Engineer: The target is a type II secretion system F family protein from an Armatimonadota bacterium: MTVSPTELDDFTRAFSSRVDSGESLTAVLGTLATTATNPTLSQAAADLVNDLRGGATLSQGMAKHPSVFDDEYRTVIRRGEATGRLDDALRILA

The starting antibody Fv, numbered sequentially along each chain, is: VH: EVKLVESGGGLVKPGGSLKLSCAASGFDISNNYISWVRQTPEKRLEWVATIFGDRESLYSLDSVKGRFTFFRDNARNTLYLQMSSLRSEDTAMYFCSRYDSSSGKDYWGQGTLVTVSS VL: DVLMTQTPLSLPVGLGDQASISCRSSQSVSDILDLLFMEWYLQKPGQSPKLLIYKASERASGVPDRFSGSGSGTDFTLKISRVEAEDLGVYYCFQGSDDQNTFGGGTKLEIK

Computed backbone of the complex, before any changes:
Amino acid sequence: MTVSPTELDDFTRAFSSRVDSGESLTAVLGTLATTATNPTLSQAAADLVNDLRGGATLSQGMAKHPSVFDDEYRTVIRRGEATGRLDDALRILA
Amino acid sequence: EVKLVESGGGLVKPGGSLKLSCAASGFDISNNYISWVRQTPEKRLEWVATIFGDRESLYSLDSVKGRFTFFRDNARNTLYLQMSSLRSEDTAMYFCSRYDSSSGKDYWGQGTLVTVSS
Amino acid sequence: DVLMTQTPLSLPVGLGDQASISCRSSQSVSDILDLLFMEWYLQKPGQSPKLLIYKASERASGVPDRFSGSGSGTDFTLKISRVEAEDLGVYYCFQGSDDQNTFGGGTKLEIK
């Protein structure tokens, strides 16, 4: 099922809000996997939890889901990770 | 209170190895990005790495890839930098740092000096 | 890699004067990425660096409003509207918009 721009925006806004509150990355993505109504987005979030636990970066995990997270999205995330400012990266994507 | 303390610096010959520590308090390192930044004798700042997690999930300066490895000890709330194949250009004061979005400011340790000299 | 060129290398000023420090990057990625990951740091004598400005123009917590950042594209400026003795140190710009994060070469602010 295709992920609409609105669905991705809602997902990203929720992601950003929870990261801002100080929740761990895997906890946030785990919650988003259960609350996302689009099954493609729900599965992508669950896969990201597994990727992070396996030692991949968030941007590396997102690269496995290019129909959800395009090149621009992943570039912003990669720079946020590399600078330690993932929260700012998520805010700009929202 | 958020605090970072680096240790383990010293004098080492080219080709040698050294292990640096970044001990954290006031926050849990297990779910935070931590950066290493070094300052050369000429006072230039160089970003070295940003690390998340306790595996190879990191971004690092190309010139240190394969020579520097990073790992965490979550029980001690400490990040380690294992340096090997050290070169004279690795001579620097090594800092660890963390940006805290909730406080809106960064935190740095005082640094630990690494000198690579024959 | 993106090279960051700071000018001037040394800036002697009188107390109460305005100061202006320039940083130029060798390339632009996009307006959003350039602004989002452009930062300024201050290292006071004997201290560690501290974040001063992030997202090109946003002051970090506790930074006085006499500090302001501006710019776009490849050209960025840090201004201090009224220099105080506590502002002494070396100022560094920083760009994280490419795979290799880079600092500028530094500008030493000196009180004459």

Analyst: Every structure and binding outcome here is computed rather than measured.

Engineer: With H: and L: marking the antibody's heavy and light chains, and target residues unprefixed, is asparagine in place of H:Tyr33 favourable or unfavourable?

Analyst: Strongly unfavourable, in the prediction. This CDR-H1 tyrosine hydrogen-bonds to Glu81 and lies against Glu81, Gly84 and Leu86. Asparagine keeps only the Gly84 contact, probably because it lacks the ring's reach and breadth.

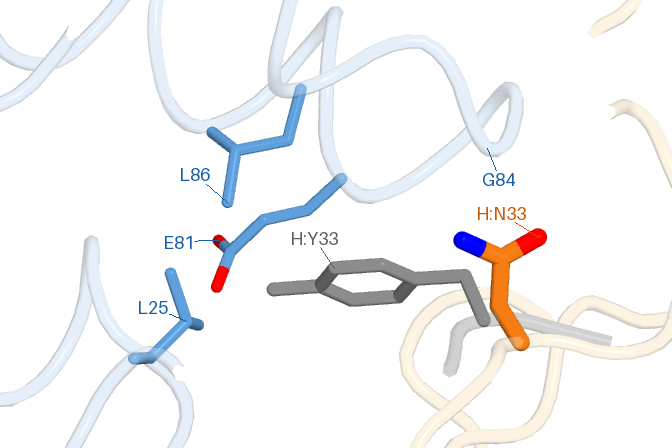
Asparagine in place of H:Tyr33 near Glu81, Gly84 and Leu86, with the old side chain gray, the new orange and target residues blue. Throughout, dashed lines are the polar contacts of just the one model drawn; the text counts only contacts that most of the models share.

Engineer: Does histidine in place of H:Tyr59 weaken predicted binding?

Analyst: Yes, it is predicted to. In CDR-H2, the tyrosine hydrogen-bonds to the target's Ser59 and Glu81 and touches Arg78 and Ala82. Histidine, apparently too short for those bonds, meets only Ala82.

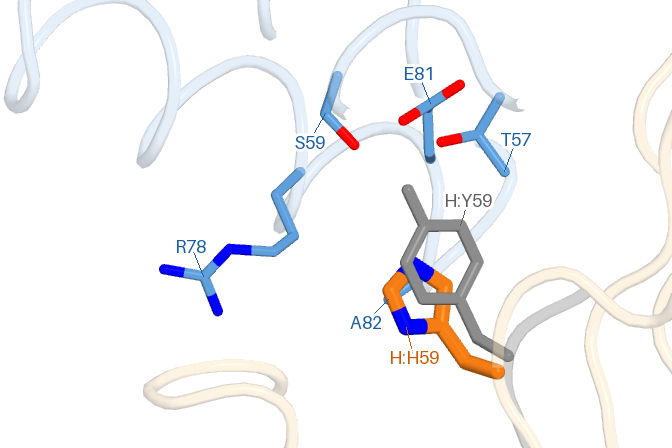
Histidine in place of H:Tyr59, with Ser59, Arg78, Glu81 and Ala82.

Engineer: Is the mutant with arginine in place of H:Asp106 an improvement on the baseline?

Analyst: Yes, a predicted improvement, and it becomes the baseline. The CDR-H3 aspartate has no lasting contact, whereas the longer arginine donates a hydrogen bond to the Thr83 backbone. Arg85 also trades its bond with L:Tyr41 for one with the L:Leu36 backbone and settles against L:Tyr54.

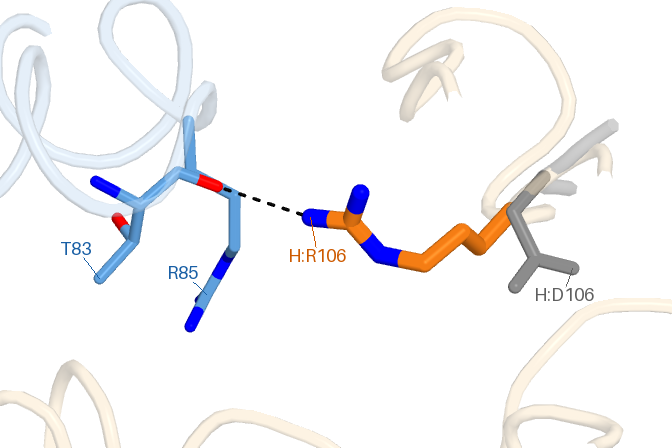
Arginine in place of H:Asp106, with Thr83 and Arg85.

Engineer: What's the likely effect of tyrosine in place of H:Ser35?

Analyst: A large loss in binding is expected. The CDR-H1 serine makes no stable contact. Tyrosine reaches Thr83, but H:Trp47 loses its own contact there, and hydrogen bonds to Ala56 and Arg79 disappear. The ring probably crowds an occupied space.

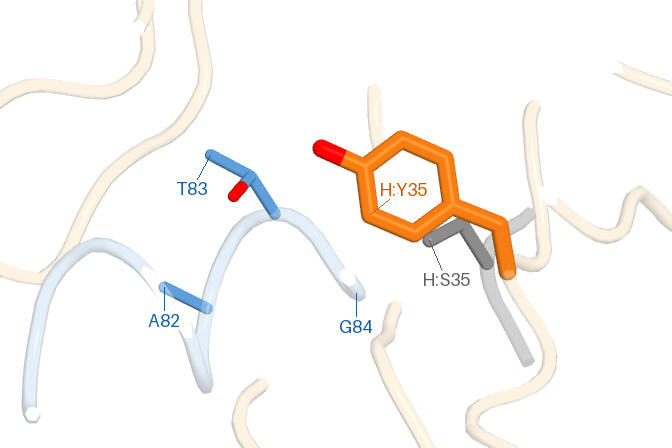
Tyrosine in place of H:Ser35, with Ala82, Thr83 and Gly84.

Engineer: Is valine in place of H:Ser101 favourable or unfavourable?

Analyst: Unfavourable, as modelled. This CDR-H3 serine hydrogen-bonds to Asp87. Valine still touches the aspartate but has no hydroxyl to offer its carboxylate.

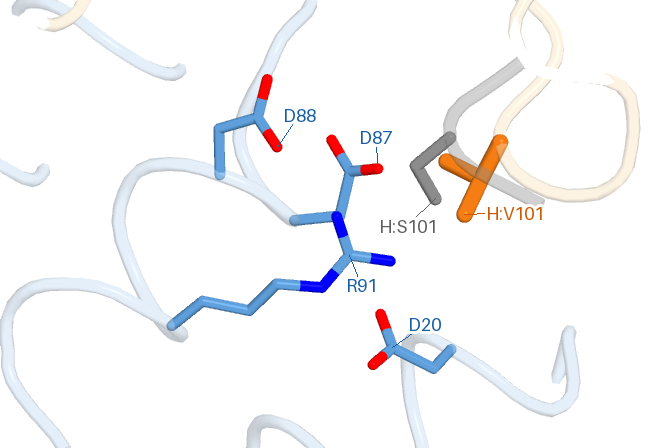
Valine in place of H:Ser101, with Asp20, Asp87, Asp88 and Arg91.

Engineer: Does tyrosine in place of H:Phe52 weaken modelled binding?

Analyst: No, it is predicted to strengthen it, and the mutation is kept. Both rings rest on Leu25 from CDR-H2, but tyrosine adds a hydrogen bond to that residue's backbone, which plausibly explains the gain.

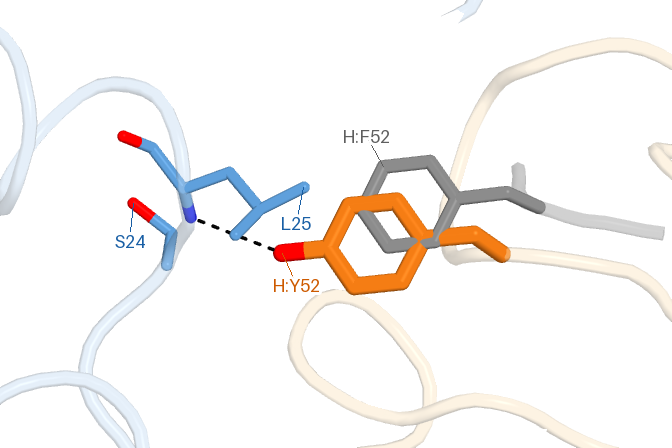
Tyrosine in place of H:Phe52, with Ser24 and Leu25.

Engineer: Does tyrosine in place of L:Asp99 improve on the baseline?

Analyst: No, the prediction is a big step backward. A salt bridge from CDR-L3 to Arg78 becomes simple packing. L:Asp98 takes over the bridge, but it and L:Asn101 lose their hydrogen bonds to Arg79, suggesting that the loop's fit suffers.

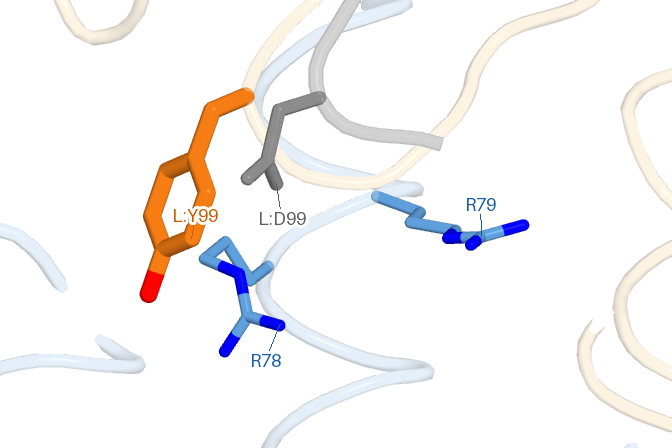
Tyrosine in place of L:Asp99, with Arg78 and Arg79.

Engineer: What's the likely effect of leucine in place of L:Phe37?

Analyst: Binding is predicted to weaken. The CDR-L1 ring spans Arg79, Gly80, Thr83 and Arg85, while leucine reaches only Arg79. The L:Gly96 backbone also loses its bond to Arg79. Being hydrophobic seems insufficient without the broad, flat face.

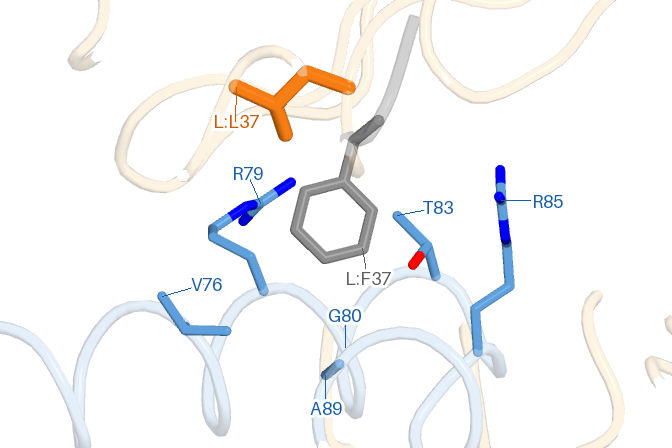
Leucine in place of L:Phe37, with Arg79, Gly80, Thr83 and Arg85.

Engineer: Is glutamine in place of H:Ser101 favourable or unfavourable?

Analyst: It is computed to be unfavourable. In this baseline, serine hydrogen-bonds to both Asp20 and Asp87. The longer glutamine bonds to Asp88 instead, and H:Tyr99 stops packing there. Length apparently matters as well as polarity.

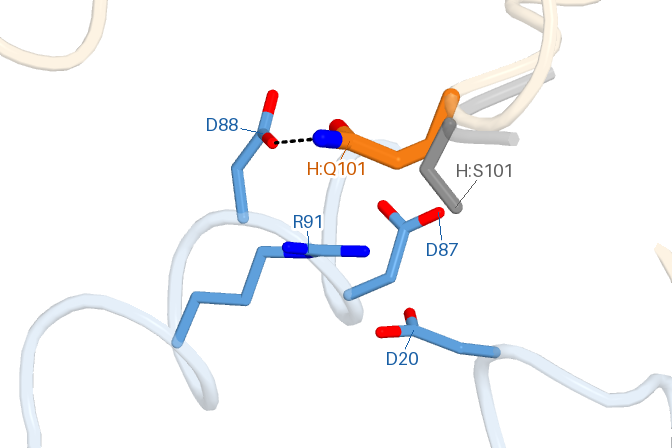
Glutamine in place of H:Ser101, with Asp20, Asp87 and Asp88.

Engineer: Is leucine in place of H:Ser101 expected to weaken binding?

Analyst: Yes, by prediction. Leucine touches Asp87 and Arg91 but gives up serine's hydrogen bonds, and H:Tyr99 loses hold of Asp88. Alongside valine and glutamine, this suggests that the acidic patch prefers a small hydroxyl.

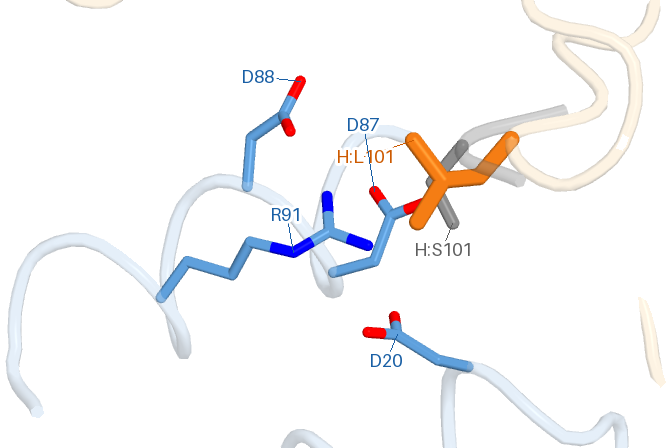
Leucine in place of H:Ser101, with Asp20, Asp87, Asp88 and Arg91.

Engineer: Take asparagine in place of H:Tyr52, glutamate in place of H:Asp54 and leucine in place of L:Ile32 together. Is that an improvement?

Analyst: No, it is predicted to fall far behind. Asparagine loses tyrosine's hydrogen bond and only grazes Leu25. Glutamate merely brushes Ser24, Leu25 and Thr26, where aspartate had no firm contact. In CDR-L1, leucine drops isoleucine's contact with Ile92. The blame cannot be assigned to any one mutation.

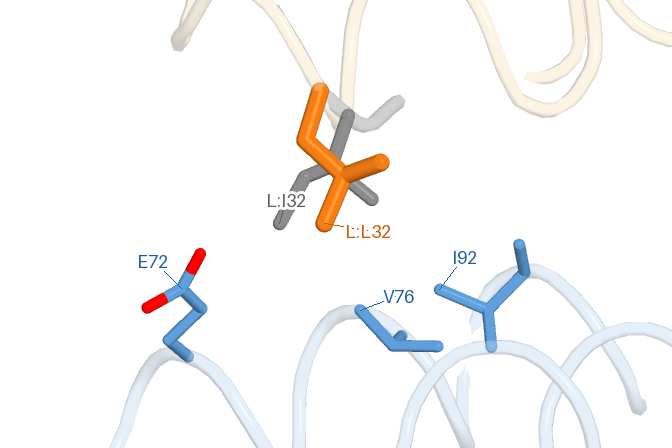
Leucine in place of L:Ile32, with Glu72, Val76 and Ile92.

Engineer: What's the likely effect of glutamine in place of L:Phe37?

Analyst: A predicted loss in binding. Glutamine hydrogen-bonds to Thr83 and Asp88 but gives up the ring's contacts with Arg79, Gly80 and Arg85. H:Arg106 also ends up near the like charge of Arg85. New polar contacts seem a poor substitute for aromatic coverage.

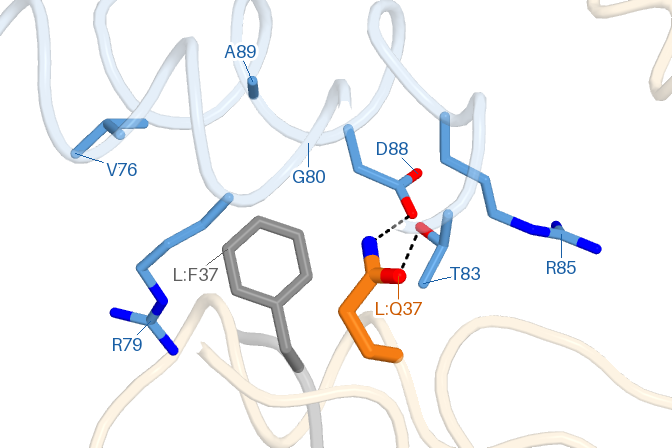
Glutamine in place of L:Phe37, with Arg79, Gly80, Thr83, Arg85 and Asp88.

Engineer: Is glutamine in place of L:Leu36 favourable or unfavourable?

Analyst: Very unfavourable in the model. This CDR-L1 position keeps its backbone bond to Arg85 and still touches Ile92, but no longer Asp88. L:Ile32 also leaves Ile92, and L:Tyr54 leaves Arg85. A polar amide may unsettle the hydrophobic cluster around Ile92.

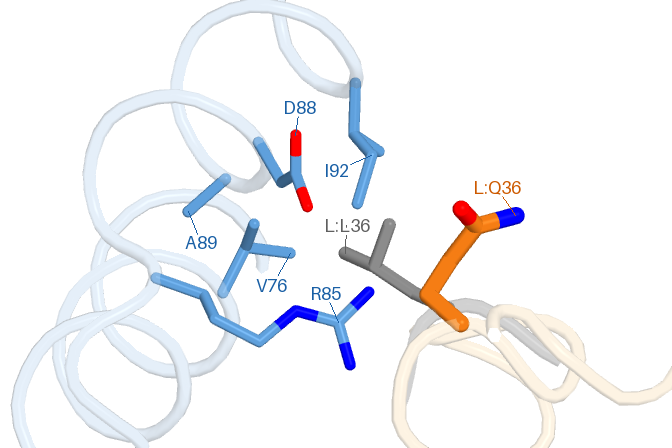
Glutamine in place of L:Leu36, with Arg85, Asp88 and Ile92.

Engineer: Does alanine in place of L:Leu35 weaken computed binding?

Analyst: No, predicted binding strengthens, so this is the new baseline. Neither side chain holds a contact with the target. L:Asp99 gains a salt bridge to Arg79, while L:Ile32 and L:Leu33 lose packing on Ile92 and Arg79, respectively. CDR-L1 may be resettling, but the contacts don't clearly explain the gain.

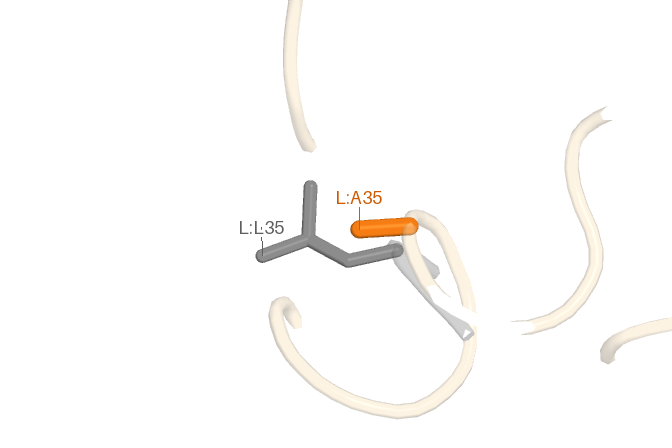
Alanine in place of L:Leu35, with no target residue near enough to draw.

Engineer: Does serine in place of L:Asp99 improve on that baseline?

Analyst: No, it is a large predicted setback. Aspartate forms salt bridges with Arg78 and Arg79, and the uncharged serine holds neither. L:Asp98 picks up a bridge to Arg79, but it and L:Asn101 again lose their hydrogen bonds there.

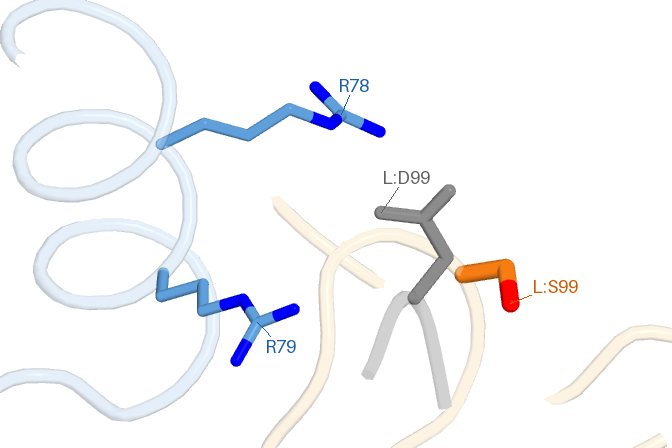
Serine in place of L:Asp99, with Arg78 and Arg79.

Engineer: What's the likely effect of combining asparagine in place of H:Arg55, alanine in place of H:Leu58 and serine in place of L:Asp99?

Analyst: A gain in binding is expected, and all three mutations carry forward. In CDR-H2, arginine only skims Gly55 and Ala56, whereas asparagine lies against Gly55 and hydrogen-bonds to the Leu52 and Ala56 backbones. Alanine keeps leucine's contact with Glu81 but not Thr57. H:Glu56 gains a backbone bond to Gly55, and H:Tyr33 reaches Leu25 and bonds to Glu81.

Serine again forfeits both salt bridges. Since it fares badly alone, the heavy-chain pair probably compensates, though their separate shares are unknown.

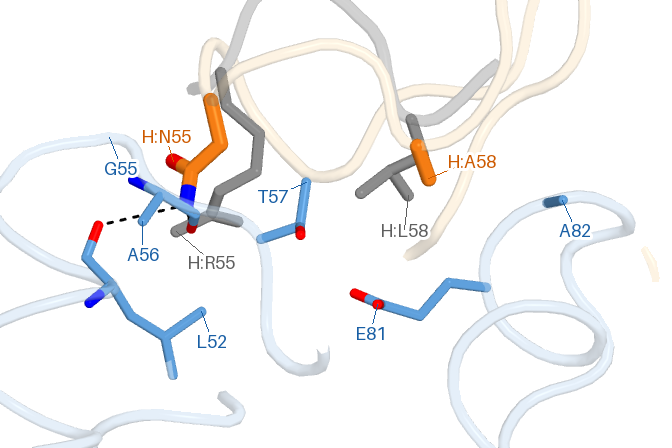
Asparagine in place of H:Arg55 and alanine in place of H:Leu58, with Leu52, Gly55, Ala56, Thr57 and Glu81.

Engineer: Is phenylalanine in place of H:Tyr52 favourable or unfavourable now?

Analyst: Unfavourable, the prediction says. The ring stays on Leu25, but the backbone hydrogen bond goes, and H:Tyr33 slips off Leu25 too. This supports the earlier inference that the hydroxyl matters.

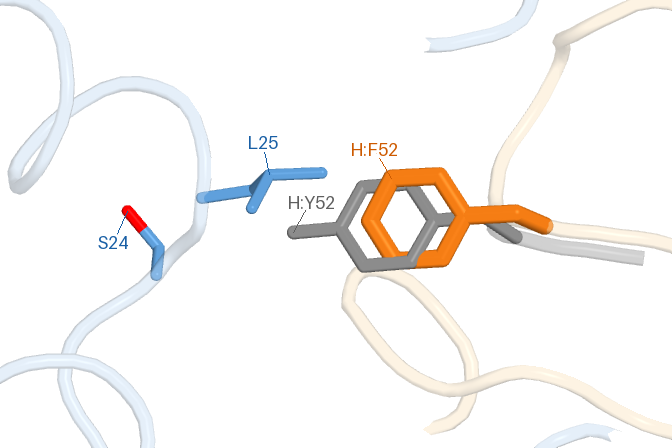
Phenylalanine in place of H:Tyr52, with Ser24 and Leu25.

Engineer: Which design is best overall?

Analyst: The one carrying H:Tyr52, H:Asn55, H:Ala58, H:Arg106, L:Ala35 and L:Ser99. Its interface is confidently modelled, and it is predicted to bind far better than the start: VH: EVKLVESGGGLVKPGGSLKLSCAASGFDISNNYISWVRQTPEKRLEWVATIYGDNESAYSLDSVKGRFTFFRDNARNTLYLQMSSLRSEDTAMYFCSRYDSSSGKRYWGQGTLVTVSS VL: DVLMTQTPLSLPVGLGDQASISCRSSQSVSDILDALFMEWYLQKPGQSPKLLIYKASERASGVPDRFSGSGSGTDFTLKISRVEAEDLGVYYCFQGSDSQNTFGGGTKLEIK

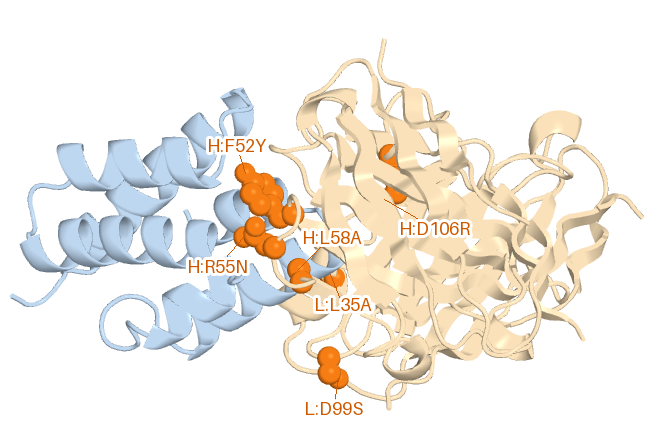
The final complex, with the target pale blue, the antibody pale orange and the changed side chains as orange spheres.

Engineer: So what does this target want from a binder?

Analyst: The predictions favour aromatic coverage of the stretch from Arg78 to Leu86, through H:Tyr33, H:Tyr59 and L:Phe37, with hydrophobic L:Leu36 against Ile92. They also favour donors that reach the target's backbone: H:Tyr52 at Leu25, H:Arg106 at Thr83 and, on less direct evidence, H:Asn55 at Leu52 and Ala56.

Asp87 suits the small hydroxyl of H:Ser101. Arg78 and Arg79 suit acidic partners, supplied in the final design by L:Asp98 and L:Asp34, respectively.

The predictions argue against shrinking those aromatics, adding bulk at H:Ser35 or H:Ser101, making L:Leu36 polar, or removing L:Asp99 without compensation elsewhere. A new contact can come at the cost of those its neighbours already make.